# Side-chain changes in a minibinder against CO dehydrogenase/acetyl-CoA synthase subunit epsilon

A phenylalanine on a helix marked the site on the target, subunit epsilon of the CO dehydrogenase/acetyl-CoA synthase complex from Euryarchaeota. The site combined this and other aromatic residues with a polar, basic patch.

Target sequence: MAKPYFPGNVPGIKTALAVTPKQAAKIIKKAKRRIVITGSQLQEVEEAIKLADGALVVAPRTLPKFKEKGAHPVSMNKVNITNLLRDASQWHGLDGKGPYDLAIYMGSPYYFESQMLSCLKHFSSCKTIAVSRFYQPNATYSLDNMKEDKWKKALADLVKFMEE

Starting 87-residue minibinder: GFAVTVSKNGIRFVLLSDDDDDDDNVYVMIYDGKNRRLMIFRIRRDRDPRRTARRAKRSVRRARREGLDISDDDLDFIDDAIDRAFQ

The two are predicted to dock like this:
Amino acid sequence: MAKPYFPGNVPGIKTALAVTPKQAAKIIKKAKRRIVITGSQLQEVEEAIKLADGALVVAPRTLPKFKEKGAHPVSMNKVNITNLLRDASQWHGLDGKGPYDLAIYMGSPYYFESQMLSCLKHFSSCKTIAVSRFYQPNATYSLDNMKEDKWKKALADLVKFMEE
Amino acid sequence: GFAVTVSKNGIRFVLLSDDDDDDDNVYVMIYDGKNRRLMIFRIRRDRDPRRTARRAKRSVRRARREGLDISDDDLDFIDDAIDRAFQ
């Protein structure tokens, strides 16, 4: 089990469990209903599509990139989708078939994404996993900090382990 | 896009805008740590940043009226943060 990352003087709120790509794949596969939420900084569109199980929400300005790859995501700003996820008693999912137990956040600006994750950690039963180059202490689970040259392999490995 | 966060006395105020959005919205998030409550307001950005600031301040006061434990001192530091964000 990977050790949690503890940035400096972060106050005593529980921080995300740092996970390897293999551990992340295991967590994602165990979810009953998962949703993938992507931001404008994401370069790895195909990998995000593969991680989604029919539930993909993309930043509105990135919608054409996903359509070019044959995907049919919902476009919605991140505050709106996060607020829907916060209210699982009132929101029944993109398809009306029930709430999600895992939200996967990828490719949003770090401090913006951190606030979305904090919202869900404190106010929702929906677990989160940050699939990003930088550790997100406000998630439930997060990939650990890594250099840019390691990121593409880490994401490719995650997708590969999903297929096992 | 931008993110402004201030915290004091168990209140966290967050002001967010996301470059991904085409709708020109600013989001006001107010965490009341004492009562473990969160309110999120969506306000439309105005061409005049002072109008955007006034809308943000009204959202904070609405949160207080709706039960968040926001003191007069809390309003002061939040108003200052809003004013700095929209100079």

The binder's strands lay against the target's helices, with binder Leu16 on target Phe112 and Gln115, and binder Leu38 on target Arg86, Cys119 and Phe123. An aspartate-rich binder loop faced target Ser40, Arg61, Asn77 and Lys78.

In each round, a script altered the running best. All structures and binding changes came from computational assessment of predicted interfaces, and none was measured.

## Round 1: D21W

D21W produced looser predicted binding than the running best and was discarded. Loop residue Asp21 had rested against target Asn77, whereas tryptophan also reached Ser40, Lys78 and Phe112. The binder shifted, and its Asp20 traded a hydrogen bond to the target Ser40 backbone for one to Arg61. The wider contact may not have repaid the rearrangement and lost charge.

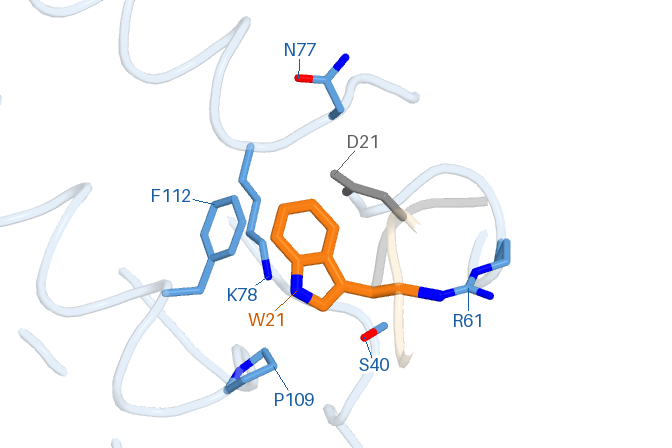
D21W near target Ser40, Asn77, Lys78 and Phe112, with the old binder laid onto the new pose, the old side chain gray, the new one orange and target residues blue. These views use one predicted model apiece and draw its polar contacts as dashes; the text follows the consensus of the predictions, so the two can differ.

## Round 2: R12M+R37G

The complex bearing R12M+R37G was predicted to be far looser, and the pair was dropped. Binder Arg12 had hydrogen-bonded to target Ser118, while binder Arg37 only grazed target Phe123. The variant could not be placed reliably. Methionine cannot replace arginine as a hydrogen-bond donor and glycine tends to destabilize strands, so either change could have been responsible.

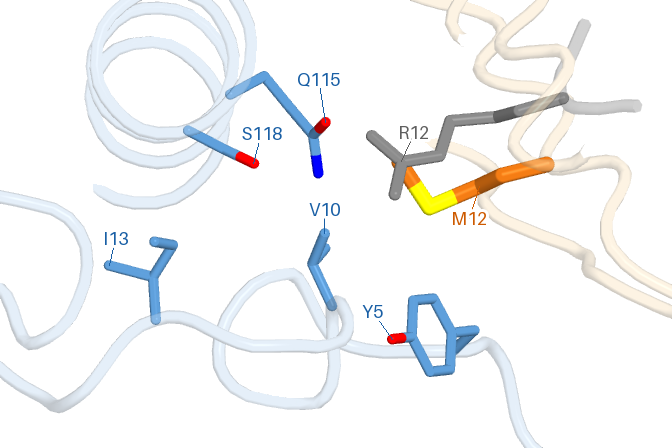
R12M near target Gln115 and Ser118.

## Round 3: M29F

Taken on its own, M29F appeared binding-neutral in the model and was not kept. Both side chains lay against target Met116, suggesting that this strand position accepted either hydrophobic shape. A backbone hydrogen bond from binder Asp19 to target Arg61 disappeared without evident net cost.

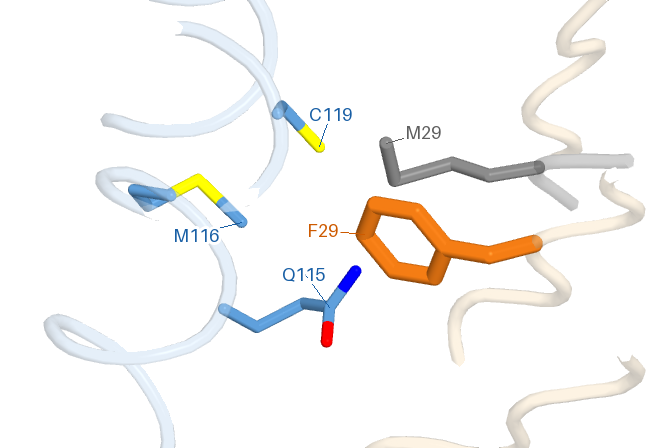
M29F near target Gln115, Met116 and Cys119.

## Round 4: A3Y+D18G

With A3Y+D18G, computed target engagement was comparable to the running best, which stayed in place. Binder Ala3 had scarcely reached target Tyr111, whereas tyrosine lay against it and hydrogen-bonded to target Gln115. Removing the binder's Asp18 side chain cost a salt bridge to target Lys78 and most contact with Phe112. In the shifted pose, binder Asp19 replaced Asp20 in bonding to target Ser40. Gains and losses may have cancelled.

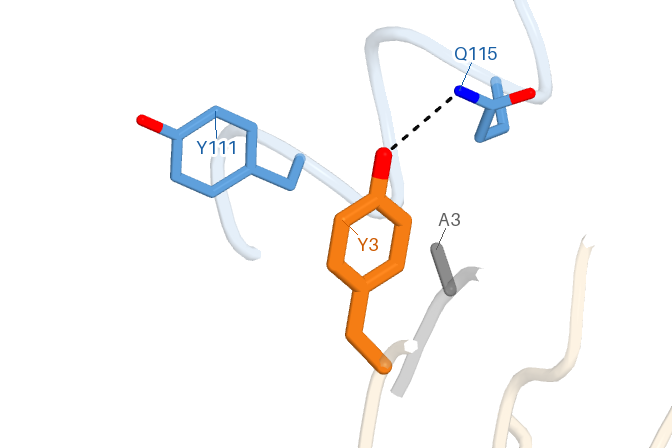
A3Y beside target Tyr111 and Gln115.

## Round 5: L16W

Following L16W, the modelled complex was far less stable, so leucine stayed. Binder Leu16 had fitted against target Phe112 and Gln115, and tryptophan left no dependable binding geometry. The large indole ring was probably too bulky for the space between strand and helix.

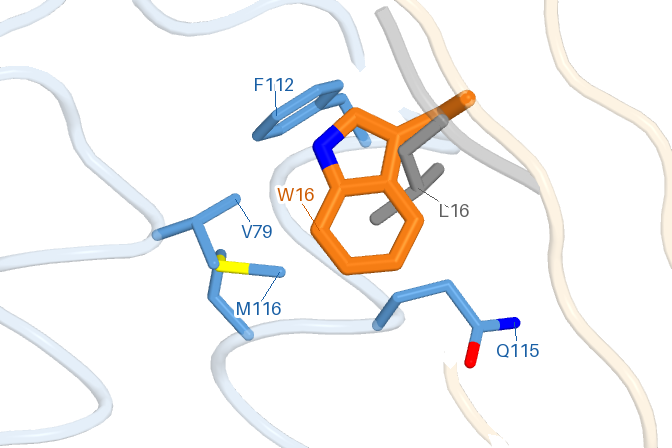
L16W laid onto the earlier pose, with target Val79, Phe112, Gln115 and Met116.

## Round 6: D22P+L38K

Predicted affinity for the D22P+L38K variant fell sharply, and it was rejected. Binder Asp22 had formed a salt bridge with target Arg61, and binder Leu38 had nestled among target Arg86, Cys119 and Phe123. No trustworthy pose emerged. Proline removed a charge and restricted the loop, while lysine brought a positive charge toward arginine and nonpolar surface. Either could have mattered.

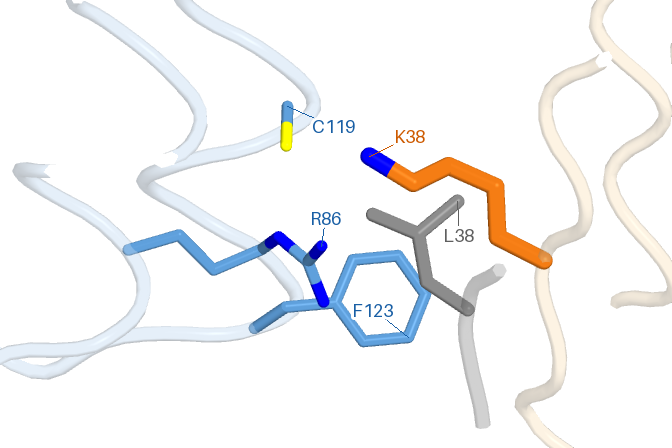
L38K near target Arg86, Cys119 and Phe123.

## Round 7: A3V+R37K

A3V+R37K produced tighter predicted binding and became the running best. Binder Val3 met target Tyr111 and Phe112, where alanine had only brushed Tyr111. Binder Lys37, like arginine, hardly reached target Phe123, and binder Ile40 gained contact with target Asn83. Valine suits strands and offers nonpolar surface to aromatic rings, a plausible explanation, although the changes were not tested separately.

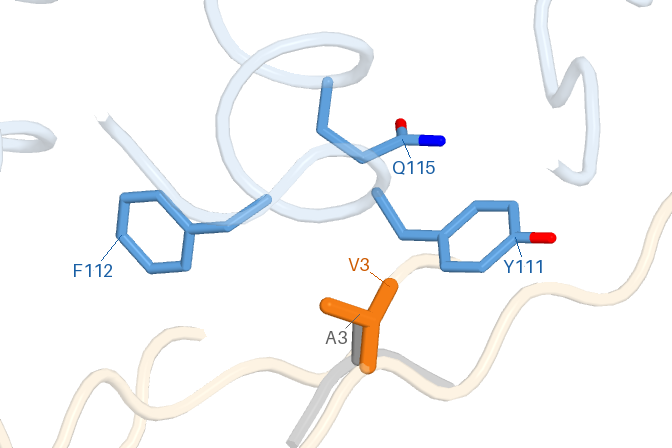
A3V near target Tyr111, Phe112 and Gln115.

## Round 8: V14N+D21G

The complex bearing V14N+D21G was computed to be looser, and neither change was retained. Binder Asn14 kept valine's contact with target Gln115 and added a hydrogen bond. Binder Gly21 lost aspartate's contact with target Asn77 and only skimmed Pro60. As the pose moved, binder Asp18 left target Phe112 to bond with the Lys78 and Val79 backbone, and binder Val3 lost target Tyr111. A more flexible loop or a less stable strand may have outweighed the new bonds.

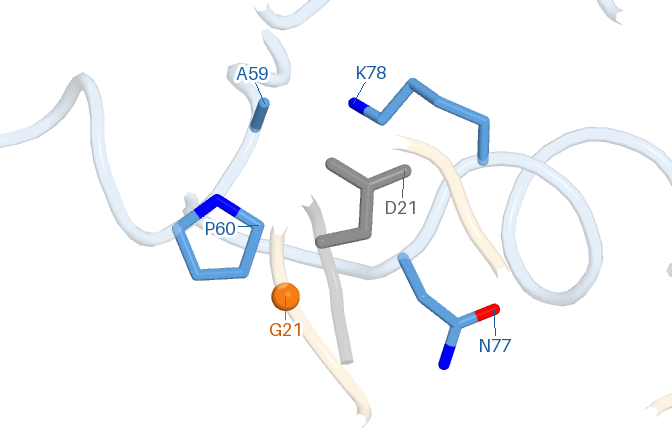
D21G near target Pro60, Asn77 and Lys78.

## Round 9: Y27R+I40K

Taken together, Y27R+I40K appeared to disfavor modelled binding strongly and were discarded. Binder Tyr27 had hydrogen-bonded to target Asn77 and covered Val79, while binder Ile40 lay against target Asn83. The variant had no convincing placement. Added positive charges near target Lys78, replacing good packing side chains, may have been poorly tolerated.

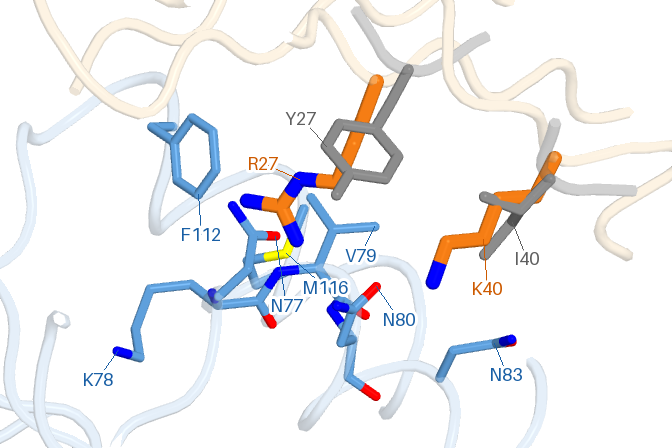
Y27R+I40K laid onto the earlier pose, with target Asn77, Lys78, Val79 and Asn83.

## Round 10: Y27I+G33L

With Y27I+G33L, predicted target engagement improved, and both changes were carried forward. Binder Ile27 kept tyrosine's contact with target Val79 but lost Asn77. Binder Leu33 reached target His122 from a loop where glycine had made no lasting contact. The pose shifted: binder Arg42 gained a hydrogen bond to target Asn80, while binder Asp19 and Ile40 lost their links to target Arg61 and Asn83. This round alone could not assign the benefit.

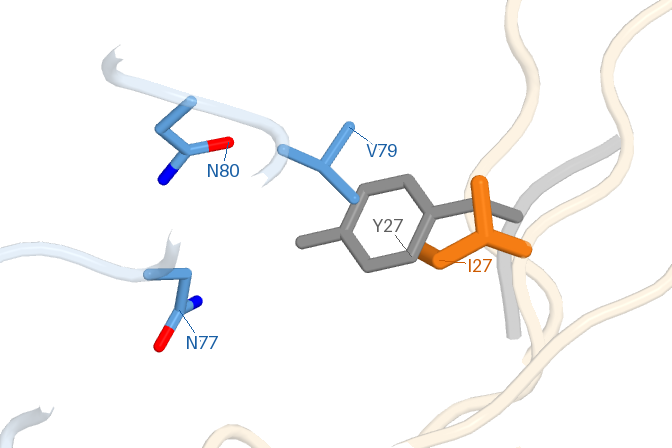
Y27I near target Asn77, Val79 and Asn80.

## Round 11: G1S+R36L

Following G1S+R36L, the predicted complex was less stable, and the pair was dropped. Binder Arg36 had hydrogen-bonded to the target His122 backbone, whereas leucine merely grazed Phe123. Binder Ser1 lost glycine's faint contact with target Tyr111, and the bond from binder Arg42 to target Asn80 vanished. Lost polar contacts may have contributed, but neither change was isolated.

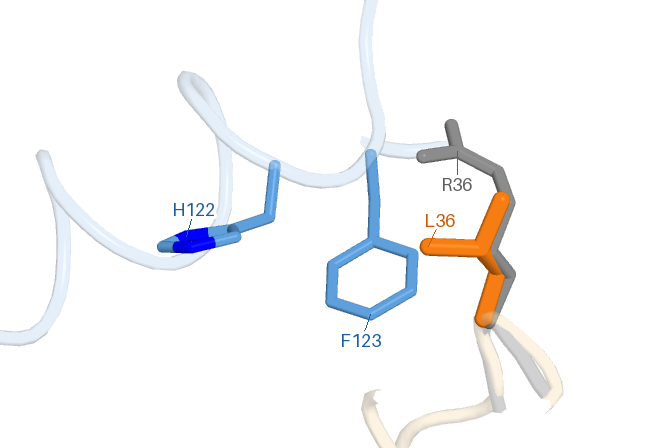
R36L beside target His122 and Phe123.

## Round 12: V3L

Predicted affinity for the V3L variant went down, so valine remained. Leucine kept the contact with target Tyr111 and extended to Gln115, which also gained a hydrogen bond from binder Arg12. However, binder Asp20 lost its packing against target Ser40, and binder Arg42 its bond to target Asn80. Compact, beta-branched valine may have suited this strand better.

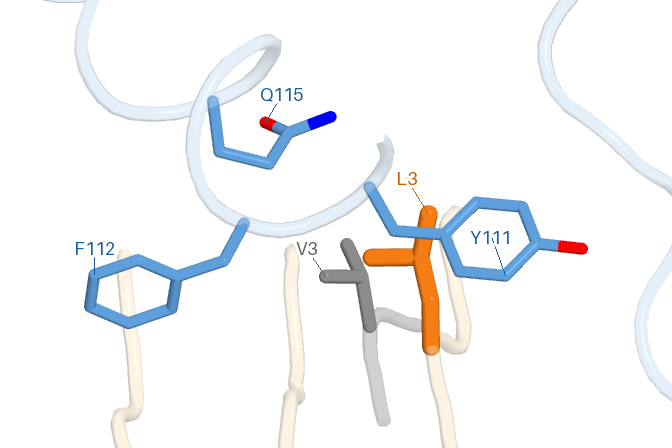
V3L near target Tyr111, Phe112 and Gln115.

## Round 13: D21H+L38I

D21H+L38I produced looser computed binding and was rejected. In the running best, binder Asp21 touched target Pro60, Asn77 and Lys78 and hydrogen-bonded to the Lys78 backbone. Histidine instead lay against target Arg61 in a shifted pose, and binder Asp23 lost its salt bridge to that arginine. Binder Ile38 retained leucine's partners, which pointed toward the loop as the cause without proving it.

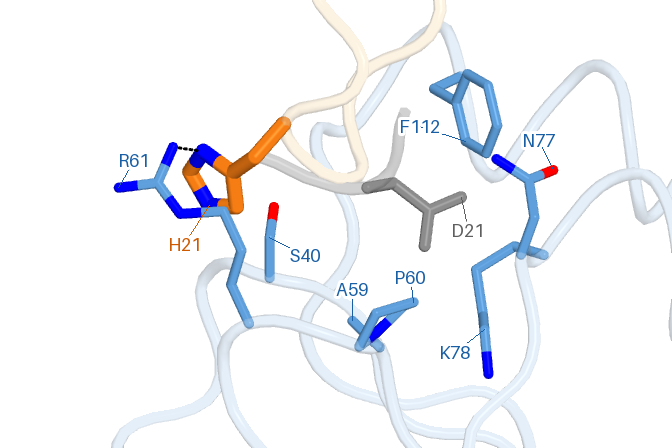
D21H near target Pro60, Arg61, Asn77 and Lys78.

## Round 14: D19M+D21S

The complex bearing D19M+D21S was expected to be looser, and the running best stood. Binder Asp19 had only brushed target Arg61, whereas methionine met Pro109 and Phe112 and bonded through its backbone to Ser40. Binder Ser21 lost aspartate's bond to target Lys78, the pose moved, and binder Asp23 again lost its salt bridge. New nonpolar contact apparently did not compensate for a less acidic loop.

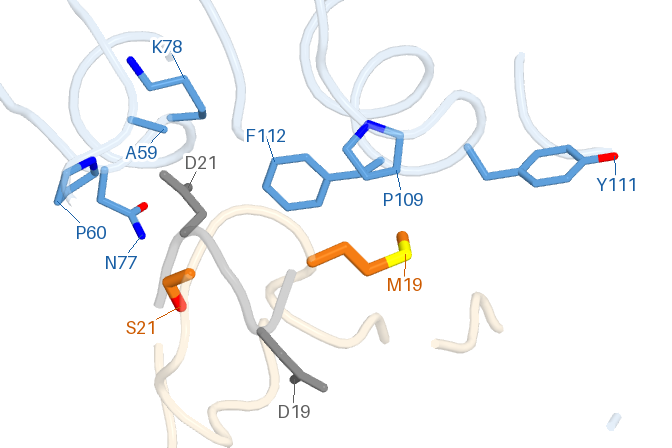
D19M+D21S near target Asn77, Lys78, Pro109 and Phe112.

## Round 15: Y31E+R36A

As a pair, Y31E+R36A appeared to disfavor predicted binding severely and was not kept. Binder Tyr31 had lain against target Cys119 and Phe123 and bonded to the Cys119 backbone, while binder Arg36 bonded to the target His122 backbone. No credible arrangement was found. Replacing a ring with a carboxylate beside nonpolar surface was plausibly costly, though shortening the arginine may also have contributed.

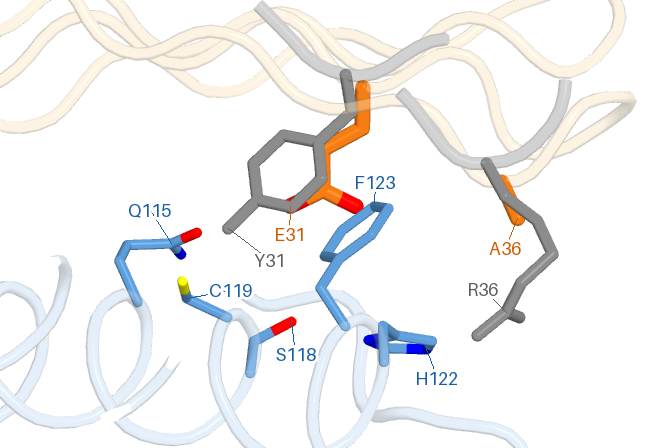
Y31E+R36A near target Cys119, His122 and Phe123.

## Round 16: I27Y

With I27Y, modelled target engagement improved, giving a new running best. The restored tyrosine kept isoleucine's contact with target Val79 and recovered the hydrogen bond to Asn77, which isoleucine cannot supply. The pose shifted, and binder Asp20 left target Ser40 for a salt bridge and backbone hydrogen bond with Arg61. These gains seemingly outweighed the loss of bonds from binder Arg36 and Arg42 to target His122 and Asn80, so neither bond appeared essential.

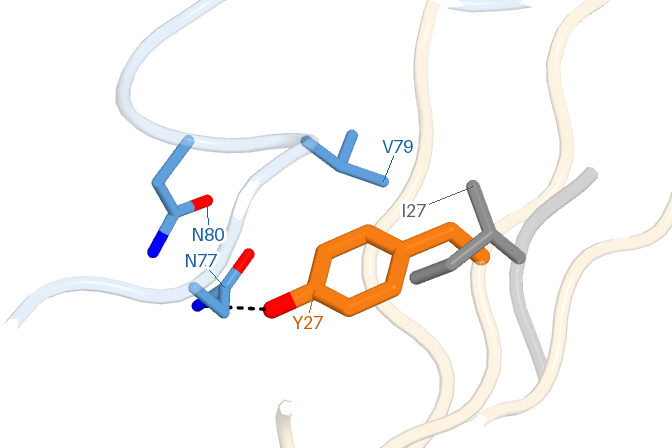
I27Y near target Asn77, Val79 and Asn80.

## The overall best design: A3V+G33L+R37K

Final sequence: GFVVTVSKNGIRFVLLSDDDDDDDNVYVMIYDLKNRKLMIFRIRRDRDPRRTARRAKRSVRRARREGLDISDDDLDFIDDAIDRAFQ

This design was predicted to bind far better than the start, and its interface was modelled with confidence. It differed from the round 7 design only by G33L, which implied that leucine had supplied the benefit in round 10. The contacts did not explain that benefit, since binder Leu33 was not among the final interface contacts.

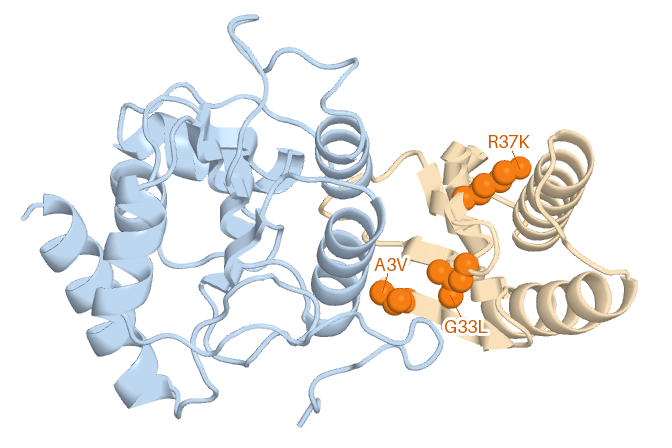
The final complex, with the target pale blue, the binder pale orange and side chains differing from the start as orange spheres.

## What this target wants from a binder

Along the target's helices, the predictions favored modestly sized nonpolar side chains: binder Val3 on target Tyr111 and Phe112, binder Val14 and Leu16 around target Gln115, and binder Leu38 on target Arg86, Cys119 and Phe123. Tyrosine suited positions that combined packing with a hydrogen bond, with binder Tyr27 at target Val79 and Asn77, and binder Tyr31 at target Phe123 and Cys119. Binder position 33 preferred leucine to glycine, and position 29 accepted methionine or phenylalanine.

At the basic patch, the predictions favored an acidic loop, with binder Asp20 and Asp23 pairing with target Arg61 and binder Asp21 bonding to the target Lys78 backbone. Every variant that replaced Asp21 fared worse, even when it gained other contacts.

The predictions also argued against extra bulk in the form of tryptophan at binder position 16 or leucine at position 3. On the weaker evidence of paired changes, they favored keeping binder Arg12 for target Ser118 and avoiding charged side chains at binder positions 27, 31, 38 and 40.